Q: The target is a TAT (twin-arginine translocation) pathway signal sequence from Actinomycetes, possibly one domain of the full protein.

Target sequence: MTSIDRRHFFALGGMALGAASLTSLPATALASPATSTWRRQKSVNGWSVLGGNEVERFPVEGSNLSVELAPAAAPVLLYVARRFVYDIESQLQPGEITGHTTDTRVRAPYESTYLSGSGITIRPLFYPVGAKNGFFEEQRIVIRDILADCEGLVAWGGDLDPVKESHFHITAPPTSGRYRALAAKIGGWDDEPGKGAGSINAFAPRRLARARPN

Starting minibinder: MRIRRSKKFLKLFKKFERKLYSFLENGDGDTDDLIDLLRRLKKENDDSGNQEIRRILSIFVNVLEYRNKYDVDRESVIYLLDELREEVDRR

Predicted starting complex, target first:
Amino acid sequence: MTSIDRRHFFALGGMALGAASLTSLPATALASPATSTWRRQKSVNGWSVLGGNEVERFPVEGSNLSVELAPAAAPVLLYVARRFVYDIESQLQPGEITGHTTDTRVRAPYESTYLSGSGITIRPLFYPVGAKNGFFEEQRIVIRDILADCEGLVAWGGDLDPVKESHFHITAPPTSGRYRALAAKIGGWDDEPGKGAGSINAFAPRRLARARPN
Amino acid sequence: MRIRRSKKFLKLFKKFERKLYSFLENGDGDTDDLIDLLRRLKKENDDSGNQEIRRILSIFVNVLEYRNKYDVDRESVIYLLDELREEVDRR
Repeated sequence: MTSIDRRHFFALGGMALGAASLTSLPATALASPATSTWRRQKSVNGWSVLGGNEVERFPVEGSNLSVELAPAAAPVLLYVARRFVYDIESQLQPGEITGHTTDTRVRAPYESTYLSGSGITIRPLFYPVGAKNGFFEEQRIVIRDILADCEGLVAWGGDLDPVKESHFHITAPPTSGRYRALAAKIGGWDDEPGKGAGSINAFAPRRLARARPN
Repeated sequence: MRIRRSKKFLKLFKKFERKLYSFLENGDGDTDDLIDLLRRLKKENDDSGNQEIRRILSIFVNVLEYRNKYDVDRESVIYLLDELREEVDRR
């Protein structure tokens, strides 16, 4: 028999009910977190949820950092990470960039992308959910330049609801031809100079360093 | 000429630390009181012009204003306090 004073309706943010409420809030309504458990086999962007044995750890070039990602997501998300470290915050500590997790608790559907290794966070304790305006204007310009290089196939959490300025994820499923083309382009930025779209290669820190005379 | 953090700032900071720890350990206090202390710290800091302290205080206020739950961002609150303490101690 349910108590009529503690309806889950109050816990879910519905209309206020009077003292004679026909529902009751669960005894744990105040302990209900702002999170929910992700139960689907794919993250919100169509990538498979992975166990820890199904991801790989990738170095972030030009730093002492590494991040666990789905292998197919790595070229693009490592590009975001490299640009962030080079152009925005070069003094990140190990563990301040994270990717894949098996923790199924999400505060928004886009956090499911960590479960599939198709999203990353960068310094999430400094740029947590709900906090905005954590970047200086020049840093936001760099973030916009990074997103432009990703051709609309990476979402930044500063544009999402709830905001999470530490967050980036791939917006297309792994089967998307547009995504595969972007990943191949970025993954080939160390390739031969015969490519027509060299802007990604020209902006990579390693390529810029190699282009300079010694 | 060097500008030191005022005795008033340091006193407010220690008061903020004590109240924040009590809030985190026991659930004591009101986040509005913590936010008020952070705003007072920001005002005291503005005369010294420390931009990193100002940035950290602003983020801290945002985190507490968007929080009506204690457990999800507890680690961020502790992290922000440590970052703030490091900047305060740098001078």

A: All structures and binding effects here are computational predictions, not measurements.

Q: The first round makes substitutions N62L and Y66T in the binder's third helix. N62 hydrogen-bonds to the backbone of target K132, while Y66 grazes target G130 and K132. What happens?

A: It is a large predicted loss, with no reliable pose. Leucine cannot form that side-chain hydrogen bond, which may matter, though Y66T could share the blame. The starting design remains the incumbent, the best so far.

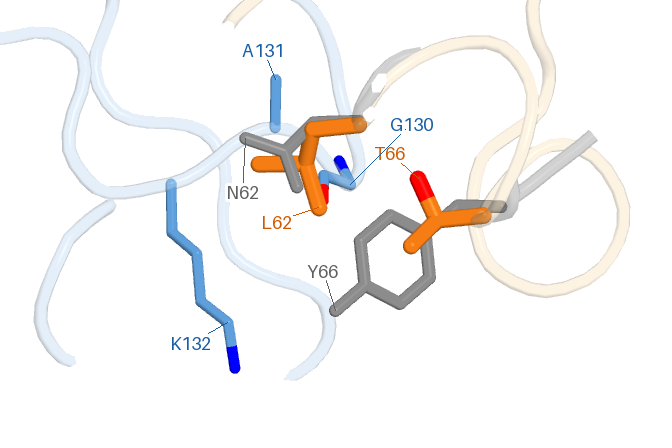
N62L and Y66T are overlaid on the starting pose near G130 and K132, with old side chains gray, new ones orange and target residues blue. These views use one predicted model apiece and draw its polar contacts as dashes; the text counts only contacts that most of the models share.

Q: What about R55K with N62S, in the same helix? R55 salt-bridges to target E89, packs against F136 and hydrogen-bonds to Y127 and the G134 backbone. N62 has its bond to target K132.

A: The pair scores far above the incumbent and replaces it. In a shifted pose, K55 keeps the target E89, Y127 and F136 contacts, loses the G134 bond, packs against F126 and Y127, and hydrogen-bonds to Q139. S62 keeps the K132 bond, and both it and binder I59 now pack against target A131. Slimmer side chains may let the helix sit closer, but the credit cannot be divided.

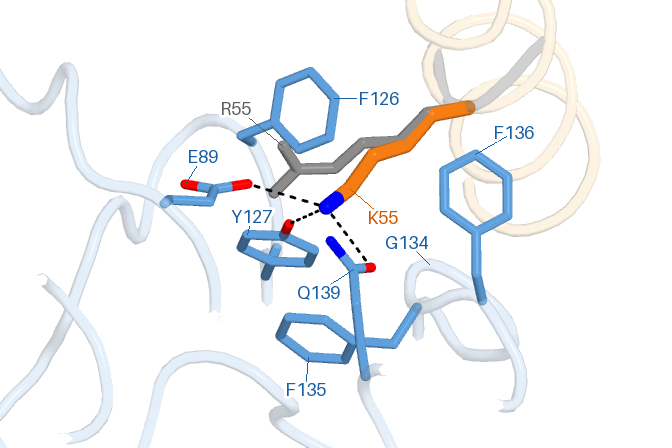
R55K is shown in the new pose among target E89, F126, Y127, F136 and Q139.

Q: Next come K14W, S62L and V72K. Binder S62 contacts target A131 and K132, K14 in the first helix has no lasting contact, and loop residue V72 brushes target A31.

A: The variant falls far below the incumbent and finds no dependable pose. Leucine at 62 has now accompanied two large predicted losses, suggesting a poor fit against this target loop, although it never appears alone.

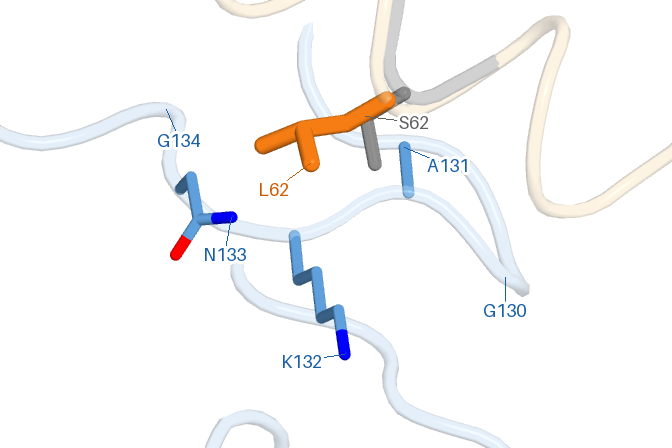
S62L is overlaid on the incumbent's pose beside target A131 and K132.

Q: And S62A with Y70I? S62 has the same two contacts, and Y70, in a binder loop, only skims target P33.

A: That gives a predicted loss. A62 still packs against target A131 but lacks the hydroxyl that bonds to K132. I70 meets target P162, while binder I59 leaves A131. Smallness alone may be insufficient at 62, though Y70I clouds the comparison.

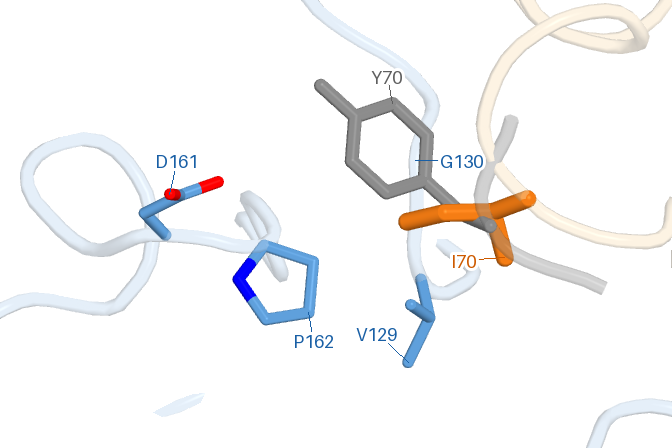
Y70I is shown near target V129, G130 and P162.

Q: How do S62N, Y66F and R67S fare in helix 3? Besides S62's contacts with target A131 and K132, Y66 rests on target G130, and R67 has no steady partner.

A: They score below the incumbent. N62 keeps the K132 bond and F66 stays on G130, but binder positions 59 and 62 both lose target A131, with I59 gaining Y127. Serine may offer the better length for combining bonding with close packing.

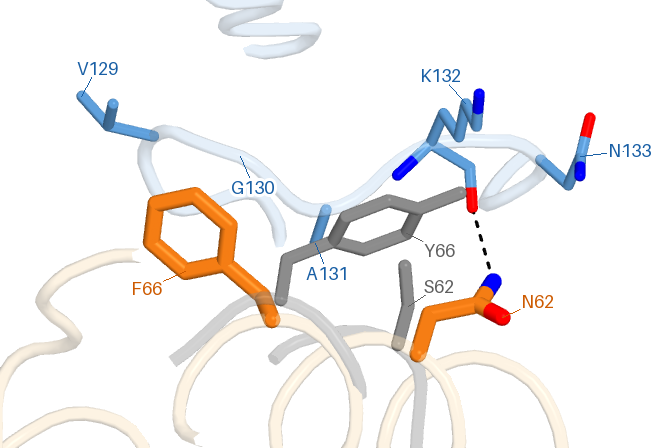
S62N and Y66F are shown beside target G130, A131 and K132.

Q: Consider E25S, I59A and Y79N. Binder E25, in helix 1, grazes target S21 and L25. I59 packs against target F126, A131 and G134. Y79, in helix 4, hydrogen-bonds to target E96 and R123 and lies against L125 and F126.

A: The predicted loss is large, and no pose is trustworthy. Shrinking both I59 and Y79 probably strips away much of the nonpolar cover around target F126.

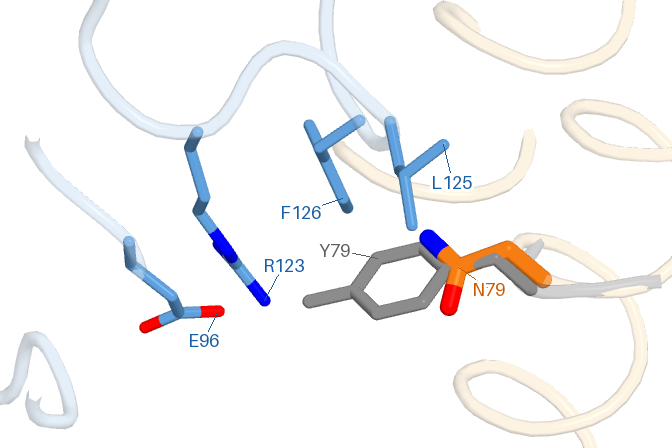
Y79N is overlaid on the incumbent's pose near target E96, R123, L125 and F126.

Q: What of R74I, Y79R and L80V, all in helix 4? R74 packs against target L22 and L25, Y79 contacts target E96, R123, L125 and F126, and L80 also meets F126.

A: This scores far below the incumbent, again without a credible pose. Arginine at 79 would bring positive charge near target R123, and valine shortens the reach toward F126. Either could contribute, as could R74I.

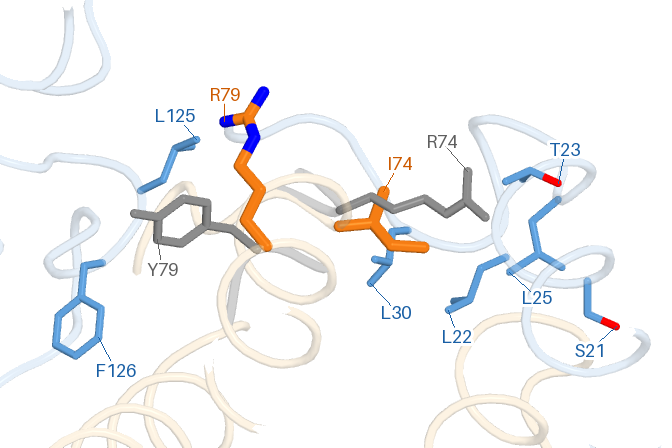
R74I and Y79R are overlaid on the incumbent's pose near target L22, L25, L125 and F126.

Q: Another round combines Y21I, Y79V and D89K. Binder Y79 has those same partners, whereas Y21 in helix 1 and D89 in helix 4 make no steady contact.

A: The result is a predicted loss. V79 retains target F126 but loses L125 and the bonds to E96 and R123, and binder K55 and I56 slip off F126. I21 merely brushes target S21. Valine seems to supply only part of what tyrosine's ring and hydroxyl provide.

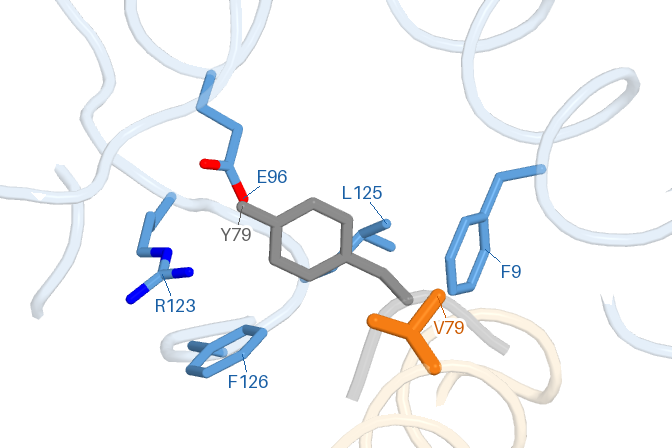
Y79V is shown among target E96, R123, L125 and F126.

Q: What follows from E17D, Q51R and V72P? Binder E17, in helix 1, has no stable contact, Q51 in helix 3 grazes target F136, and V72 brushes target A31.

A: A predicted gain follows, and all three enter the incumbent. R51 packs against target F136 and salt-bridges to E138, while binder K55 gains a bond to the target G134 backbone. D17 stays clear, and P72 lightly touches target L30 and A31. Arginine's reach and charge offer the likeliest explanation, though proline may also steady the loop.

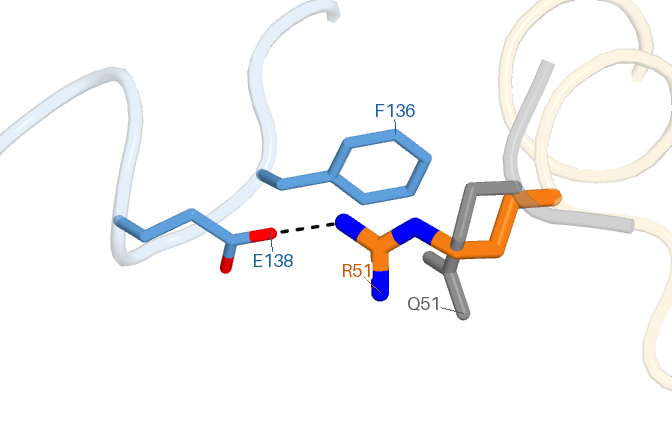
Q51R is shown beside target F136 and E138.

Q: How about Y66Q and L81V? Binder Y66 rests on target G130, and L81 in helix 4 on target L22.

A: The prediction is essentially unchanged, so the incumbent stays. Q66 still meets target G130, joined by binder Y70, while V81 loses L22. Neither the ring at 66 nor that leucine contact appears essential.

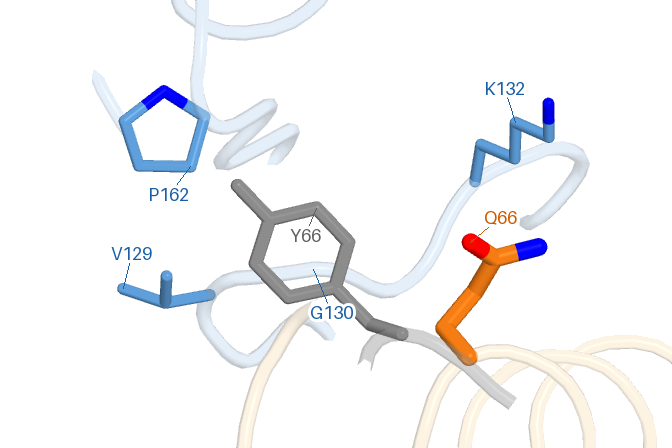
Y66Q is shown near target G130 and K132.

Q: Now take I56T, S76I and D82T. Binder I56, in helix 3, packs against target F126. In helix 4, S76 hydrogen-bonds to the target L125 backbone and packs against L125 and P128, while D82 touches target L22.

A: Together they bring a large predicted loss. T56 and I76 keep their packing partners, and T82 moves to target F10, but the bond to L125 disappears. Binder S62 also loses its K132 bond, and I59 leaves A131. Replacing a small hydrogen-bonding residue with a bulky one at 76 may unseat both helices, though three changes leave this uncertain.

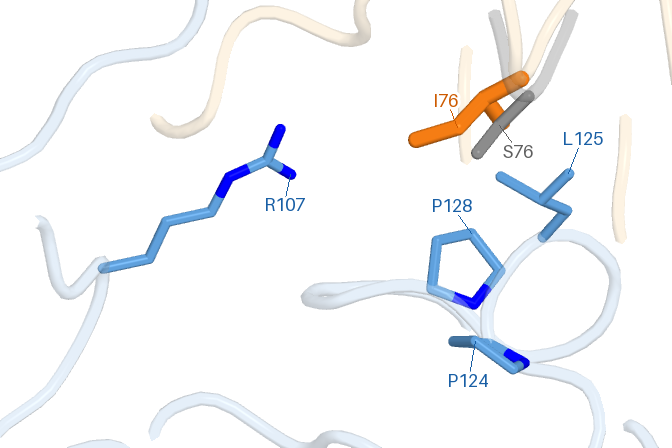
S76I is shown beside target L125 and P128.

Q: And S62F with R91I? S62 contacts target A131 and K132, and R91, at the binder's tail, has no regular partner.

A: The design lands far below the incumbent. F62 touches target A131 but cannot bond to K132, binder I59 loses A131, and S76 loses target P128. With position 91 still out of contact, the ring probably pushes the binder away from this loop.

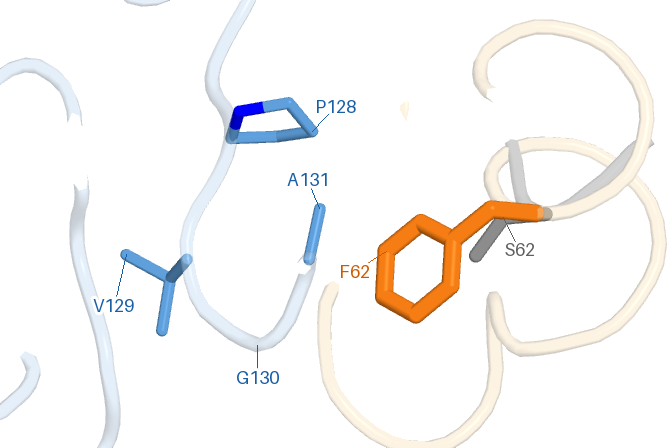
S62F is shown in the new pose near target P128, G130 and A131.

Q: What about R2S, L10V and Y21I, toward the binder's N-terminus? R2 and L10 make no steady contact. In this incumbent, Y21 packs against target A20 and L25 and hydrogen-bonds to S24.

A: They score about level with the incumbent and are not kept. I21 only grazes target L17, while binder Y79 picks up target R7 and F10, and binder E86 meets target R6. These contacts with the target's N-terminal stretch look interchangeable.

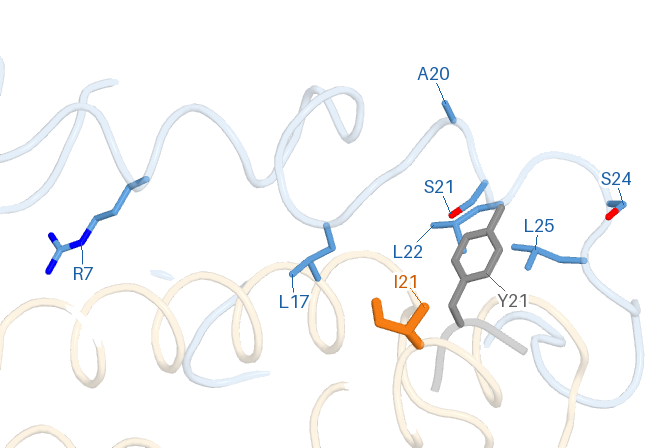
Y21I is shown near target L17, A20, S24 and L25.

Q: Suppose the round is Y21L, S62Y and Y79L. Binder Y21 contacts target A20, S24 and L25, S62 contacts A131 and K132, and Y79 contacts E96, R123, L125 and F126.

A: A large predicted loss results, with no convincing pose. Position 21 has just tolerated an aliphatic residue, so bulk at 62 and the missing hydroxyl at 79 are the likelier causes.

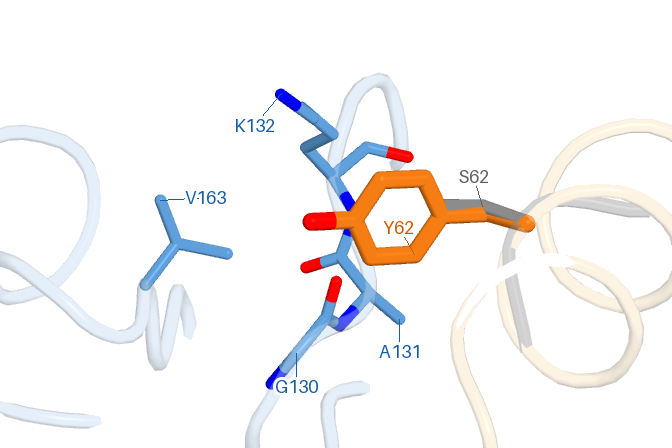
S62Y is overlaid on the incumbent's pose near target G130, A131 and K132.

Q: What do R51Q and E75Y do? Binder R51 packs against target F136 and pairs with E138, while E75 in helix 4 skims target L125.

A: They score far below the incumbent. Q51 loses the salt bridge and hardly reaches F136, and Y75 settles on target L22. This supports a role for arginine at 51, although E75Y may add to the drop.

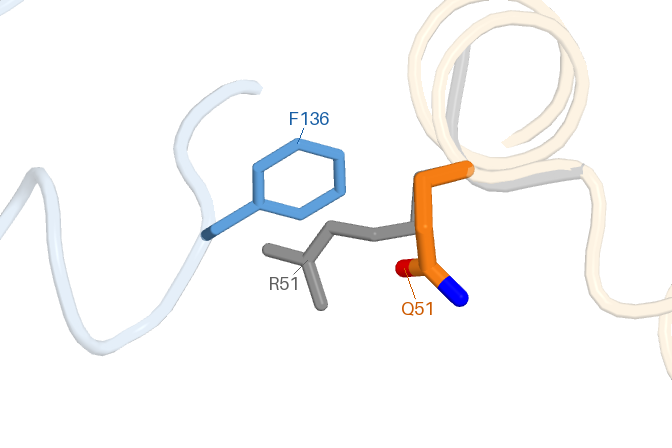
R51Q is shown in the new pose beside target F136.

Q: And S58T, D71P and E75K? All three old binder residues make only glancing contacts: S58 in helix 3 with target N133, loop residue D71 with target A31, S32 and P33, and E75 with target L125.

A: This is a predicted gain, and the trio is kept. T58 packs against target N133, perhaps helped by its extra methyl. P71 packs against target A31, and its backbone hydrogen-bonds to target R107. Binder Y70 takes over target G130 from Y66. Adjacent prolines may stiffen the loop usefully, while K75's faint contact explains little.

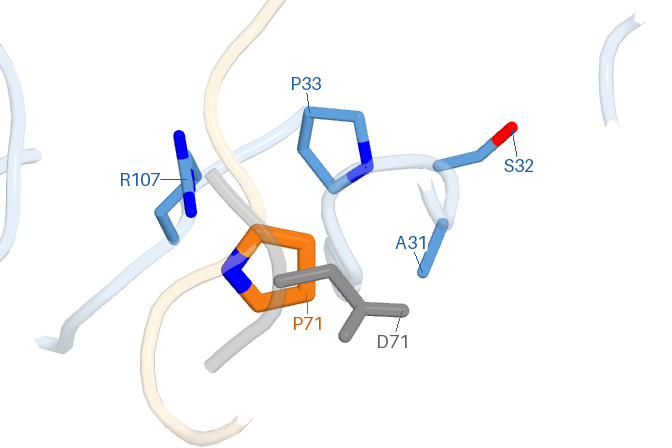
D71P is shown near target A31, S32, P33 and R107.

Q: Which design comes out best overall?

A: That one does, scoring far above the start with a confidently predicted interface. It carries E17D, Q51R, R55K, S58T, N62S, D71P, V72P and E75K.

Final sequence: MRIRRSKKFLKLFKKFDRKLYSFLENGDGDTDDLIDLLRRLKKENDDSGNREIRKILTIFVSVLEYRNKYPPDRKSVIYLLDELREEVDRR

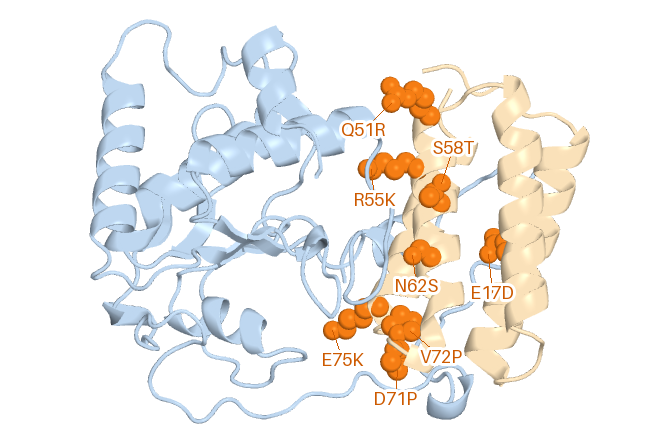
The final complex shows the target in pale blue, the binder in pale orange and the side chains changed from the start as orange spheres.

Q: What does this target want from a binder?

A: The predictions favor gripping the target's loop from R123 to F136 with helices 3 and 4. Binder I56, I59, Y79 and L80 supply nonpolar cover for target F126, and V63 meets target P128. Positive side chains suit the acidic edge, with binder R51 reaching target E138 and K55 reaching E89. Target R123 pairs with binder E83 and the hydroxyl of Y79, which also bonds to target E96.

Small serines at binder 62 and 76 are favored for bonding to the target backbone at K132 and L125. Threonine at 58 and prolines at 71 and 72 accompany predicted gains, while 21, 66 and 81 seem more tolerant. Since every round combines substitutions, each preference is an inference, but the predictions argue against bulk at 62 or 76, replacing Y79, trimming the side chains around target F126, and giving up the charge at 51.